Variants of an antibody Fv against a Methanoregula anti-sigma regulatory factor

The target was an anti-sigma regulatory factor (Ser/Thr protein kinase) from Methanoregula. The site comprised its N-terminal loop, the strand that follows and an adjacent helix. All structures and changes in binding came from computation, not experiment.

Target sequence: MSERPAALSIRSDINEIPRVSDLIESVMQGHQFPDEDILDTQLAVEEVVTNVIMHGYGEAGGEILVSLSYHADESAMEIRVEDSAEPFDPLSLPEPDISASIDDRKIGGLGIFLTRQVMDDIRYRYEDNKNVLILKKKRSG

Starting Fv: VH: QITLKESGPTLVKPTQTLTLTCTVSGFSLTSYLVNWIRQPPGKALEWLGVIFLGGSGLYNAAFMSRLTITKDNSKNQVVLTMNNMDPVDTATYYCARFPGFTKEDTFDYWGQGTLVTVSS VL: DIQMTQSPSSLSASVGDRVTITCKASQDIEKWVAWYQQKPGKAPKLLIYDASNRATGVPDRFSGSGYGTDFTFTISSLQPEDIATYFCQQLLKLPYTFGQGTKLEIK

Binder residues carry the prefix H: (heavy chain) or L: (light chain) and are numbered sequentially along each chain. Target residues have no prefix. Each mutant was made from the running best, initially the starting Fv, and compared with it.

Mutant 1. The swap H:G100->L replaced a CDR-H3 glycine whose backbone hydrogen-bonded to target R4. Predicted binding was greatly reduced, and the starting Fv remained the running best. The mutant could not be placed reliably on the target. The loop may have needed glycine's conformational freedom, or simply had no room for a leucine side chain.

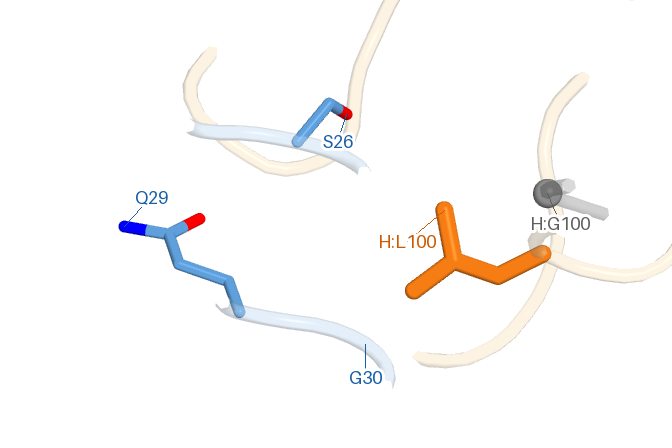
H:G100->L with target S26, Q29 and G30, showing the old residue in gray, the new one in orange and the target residues in blue. These views use one predicted model apiece and draw its polar contacts as dashes; a bond that most other predictions lack is treated as absent in the text.

Mutant 2. H:F101->Q put a polar amide in place of a CDR-H3 ring that lay against A6, L23 and V27. The mutant underperformed by a wide margin in silico and was dropped. No dependable model of the complex emerged. Those target residues formed a hydrophobic patch between strand and helix, which glutamine was probably ill suited to cover.

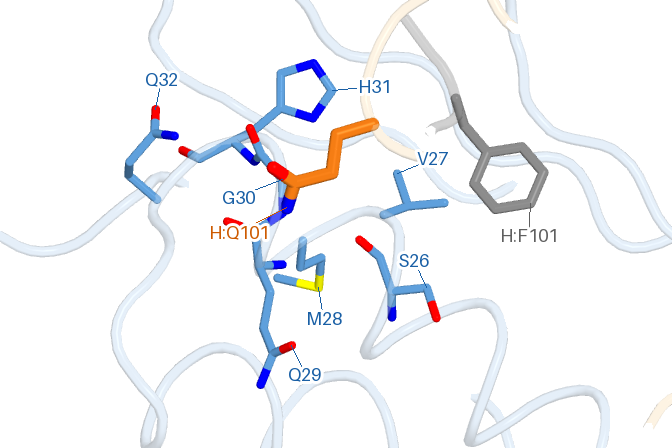
H:F101->Q, overlaid on the earlier design's pose, with target residues S26 through Q32.

Mutant 3. In CDR-H3, H:K103->Y exchanged a lysine that contacted M1 and E3 for a neutral aromatic residue. The swap was predicted to impair binding severely, so lysine stayed. The mutant's binding geometry was uncertain. A flexible, positive side chain plausibly suited the surroundings of the acidic E3 better than a rigid ring did.

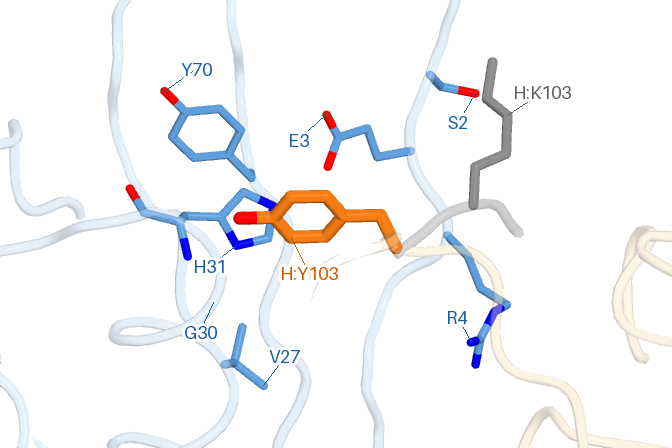
H:K103->Y, overlaid on the earlier design's pose, with target residues including S2, E3, R4 and H31.

Mutant 4. H:F52->L shrank a CDR-H2 side chain that rested on D22 and L23 of the target helix. Predicted binding was improved, and the mutant became the running best. Leucine kept both contacts, while its neighbours gained backbone hydrogen bonds, H:L53 with S26 and H:G54 with D22. H:L53 also met Q29. In the light chain, L:W32 lost contact with P5, and L:K93 with A7 and S9. The smaller side chain probably let CDR-H2 settle closer to the helix, outweighing those losses.

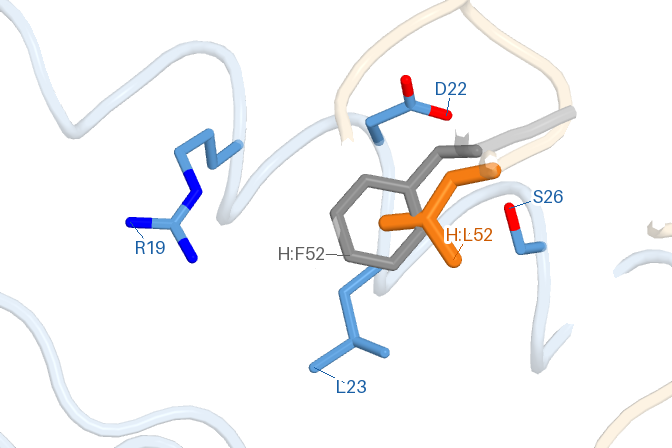
H:F52->L with target R19, D22, L23 and S26.

Mutant 5. H:F98->L made the same chemical change in CDR-H3, at a phenylalanine that only grazed R4. This mutant scored far below the running best and was discarded. Leucine made no consistent contact with the target. Losing so marginal a contact hardly explained the result, which suggested that the ring supported the shape of CDR-H3 from within the antibody.

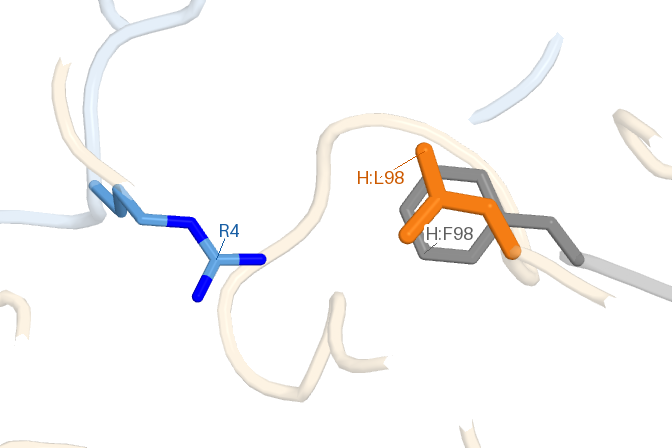
H:F98->L with target R4.

Mutant 6. H:T102->Q lengthened a CDR-H3 residue that made a backbone hydrogen bond to R4 and leaned on the target histidine H31. Predicted binding was weaker, and threonine was retained. Glutamine lost both interactions and merely brushed G30, although H:F101 gained contact with S26 and L:W32 with P5. The compact, branched threonine may have held this part of the loop in a better-fitting shape.

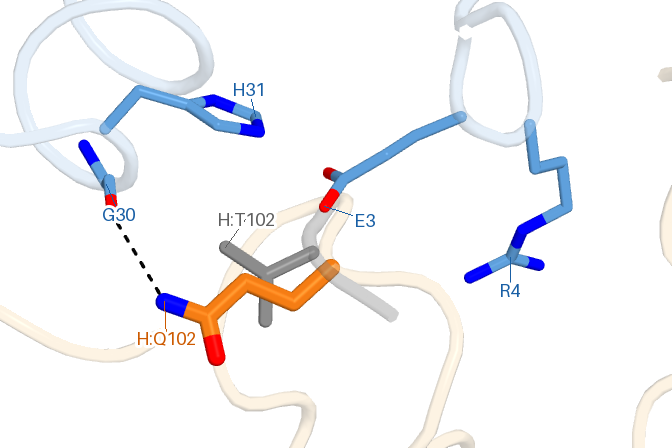
H:T102->Q with target E3, R4, G30 and H31.

Mutant 7. The swap L:K31->Y altered a CDR-L1 lysine that had no persistent target contact. The mutant underperformed in silico and was not carried forward. Tyrosine reached S2, but only faintly. The contacts did not account for the decline, though removing a positive charge near the target's acidic N-terminal loop may have contributed.

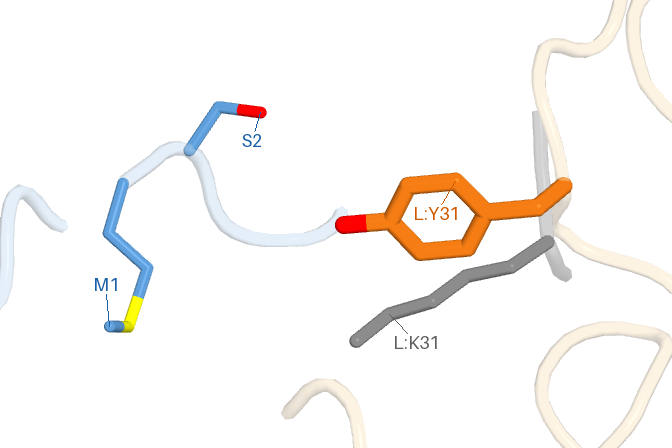
L:K31->Y with target M1 and S2.

Mutant 8. L:W32->Y substituted a smaller aromatic residue for the CDR-L1 tryptophan lying against E3 and R4. Predicted binding was much weaker, so tryptophan was kept. The modelled complex was too uncertain for contacts to be assigned. The broad indole ring likely gave the N-terminal loop a supporting surface that tyrosine could not match.

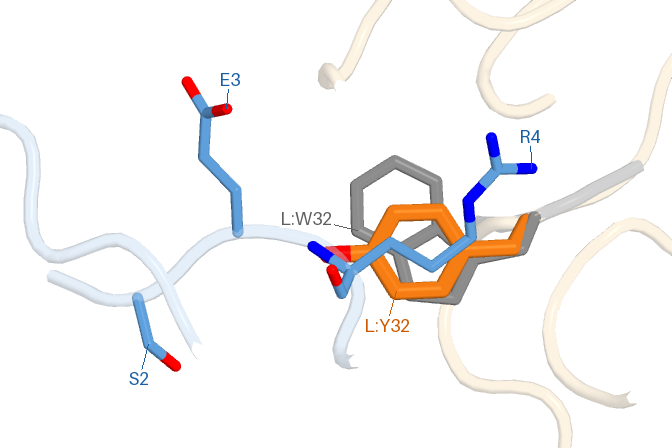
L:W32->Y with target S2, E3 and R4.

Mutant 9. In CDR-L3, L:L94->V shortened a leucine that made only glancing contact with A7 in the running best. The swap was predicted to improve binding and was carried forward alongside H:F52->L. Valine formed a backbone-to-backbone hydrogen bond with A7 and nestled against L8. Elsewhere, H:G100 gained a backbone hydrogen bond to R4, H:F101 contacted S26, and L:W32 regained P5. Valine's preference for extended backbone conformations may have helped the loop pair with the target strand.

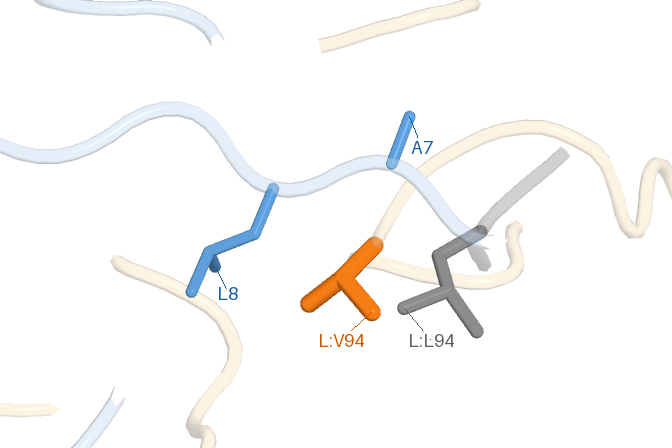
L:L94->V with target A7 and L8.

Mutant 10. L:V94->F placed an aromatic ring at the same position, where valine bonded to the A7 backbone and touched L8. The mutant outperformed its parent in silico and became the running best. Phenylalanine preserved the A7 bond but not the L8 contact. R4 gained a hydrogen bond with L:Y96 and packing from H:F101, while H:F101 parted from S26 and H:T102 from G30. Since both a smaller and a larger residue ranked above leucine, size alone was no explanation. The benefit may instead have come from a reseating of the loops around R4.

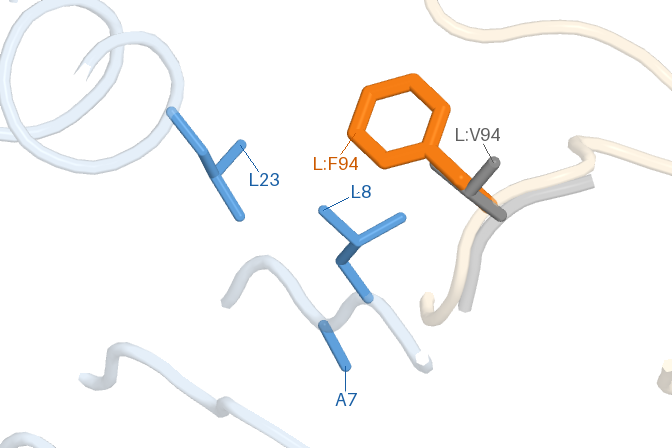
L:V94->F with target A7, L8 and L23.

Mutant 11. H:G57->D added an acidic side chain to a CDR-H2 glycine whose backbone hydrogen-bonded to R19. Predicted binding was reduced, and glycine stayed. Aspartate maintained that bond and added a salt bridge with R19, but H:F101 lost contact with R4, and H:K103 with E3. An exposed salt bridge often contributes little, and here it may not have repaid the cost of disturbing a glycine-rich turn.

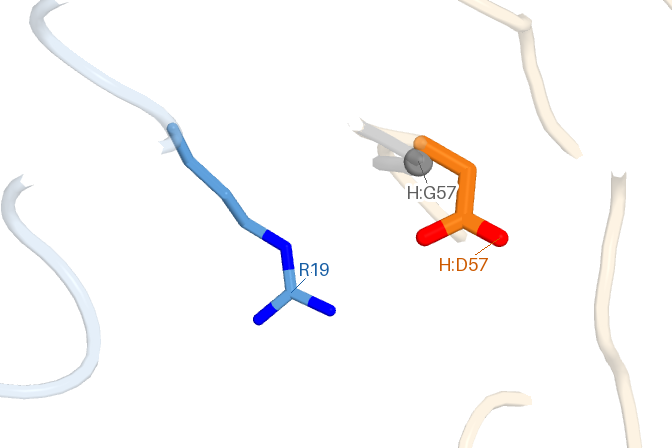
H:G57->D with target R19.

Mutant 12. H:P99->Q replaced a CDR-H3 proline that made a backbone hydrogen bond to R4. The mutant scored below the running best and was set aside. Glutamine had no stable target contact, and H:F101 no longer lay against R4. L:L92 also lost its packing with P5 and its backbone pairing with A7. Proline's rigidity probably helped to organize the loop around R4, with effects that extended to the light chain.

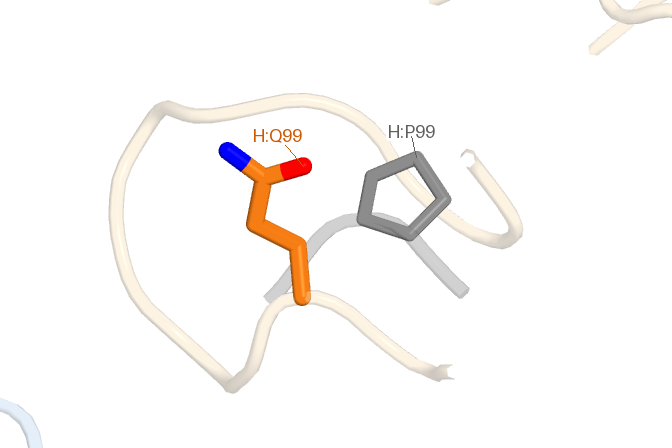
H:P99->Q, with no target residue near enough to be drawn.

Mutant 13. L:K93->L exchanged a CDR-L3 lysine that rested against A7 for a hydrophobic residue. The swap was predicted to impair binding and was not kept. Leucine contacted both A7 and L8, while H:F101 lost its contact with R4. The local contacts did not explain the outcome, but a looser fit around R4 may have outweighed the added packing.

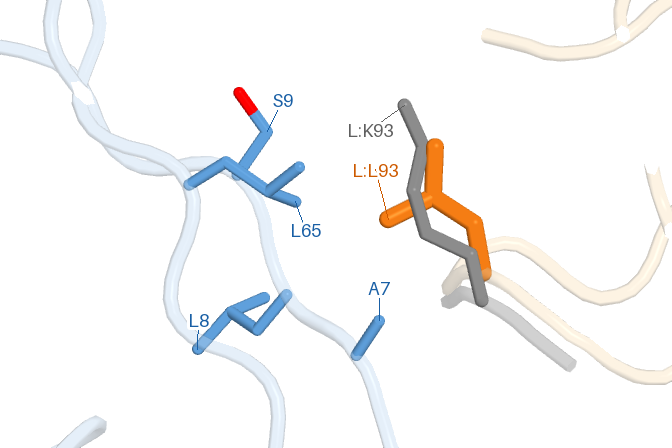
L:K93->L with target A7, L8, S9 and L65.

Mutant 14. L:F94->R introduced a positive charge where the CDR-L3 phenylalanine paired with the A7 backbone. Predicted binding was far weaker, and phenylalanine was retained. No trustworthy bound arrangement was obtained. Unlike the nonpolar residues tried here, arginine would have brought a charge near the hydrophobic L8 and L23, probably at a high cost in lost hydration.

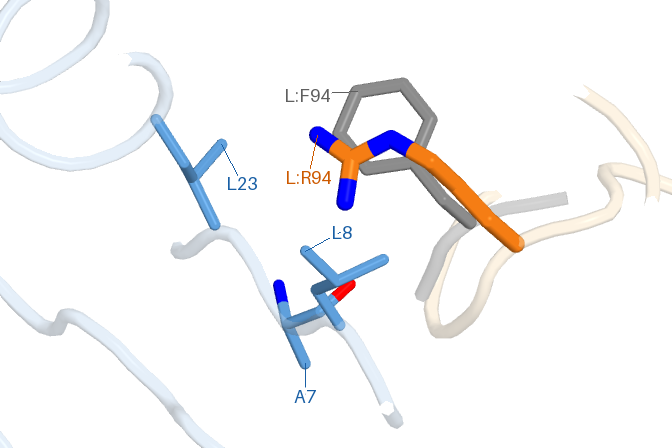
L:F94->R, overlaid on the earlier design's pose, with target A7, L8 and L23.

The best design overall was mutant 10, which differed from the starting Fv by H:F52->L and L:L94->F. Its predicted binding was far stronger than that of the start, and its interface was modelled with confidence.

Final Fv: VH: QITLKESGPTLVKPTQTLTLTCTVSGFSLTSYLVNWIRQPPGKALEWLGVILLGGSGLYNAAFMSRLTITKDNSKNQVVLTMNNMDPVDTATYYCARFPGFTKEDTFDYWGQGTLVTVSS VL: DIQMTQSPSSLSASVGDRVTITCKASQDIEKWVAWYQQKPGKAPKLLIYDASNRATGVPDRFSGSGYGTDFTFTISSLQPEDIATYFCQQLLKFPYTFGQGTKLEIK

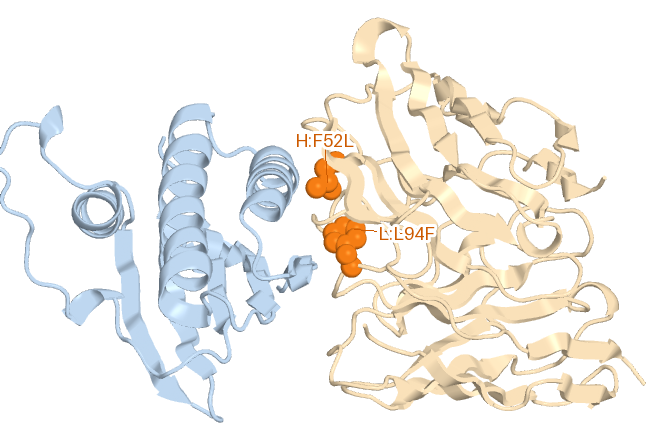
The final complex, with the target in pale blue, the binder in pale orange and the changed side chains, H:L52 and L:F94, as orange spheres.

Taken together, the predictions favored a binder that enclosed target R4, with hydrogen bonds from the backbones of H:P99, H:G100 and L:L91 and from L:Y96, and with the large ring of L:W32 alongside. In CDR-H3 they favored the aromatic H:F98, rigid H:P99, minimal H:G100 and compact H:T102, probably for loop shape. They also favored the hydrophobic H:F101 over A6 and V27, and the flexible, positive H:K103 beside E3.

Along the helix, the preference was for a medium-sized aliphatic residue at H:52 and glycine at H:57, with the CDR-H2 backbone bonding to R19, D22 and S26. Along the strand, it was for backbone pairing with A7, lysine at L:93 and a nonpolar residue at L:94, where phenylalanine was the best of those tried. The predictions argued most strongly against bulk at H:100, polarity at H:101, tyrosine at H:103, smaller side chains at H:98 or L:32, and arginine at L:94. They also disfavored an added salt bridge or hydrophobic contact that came with lost packing around R4.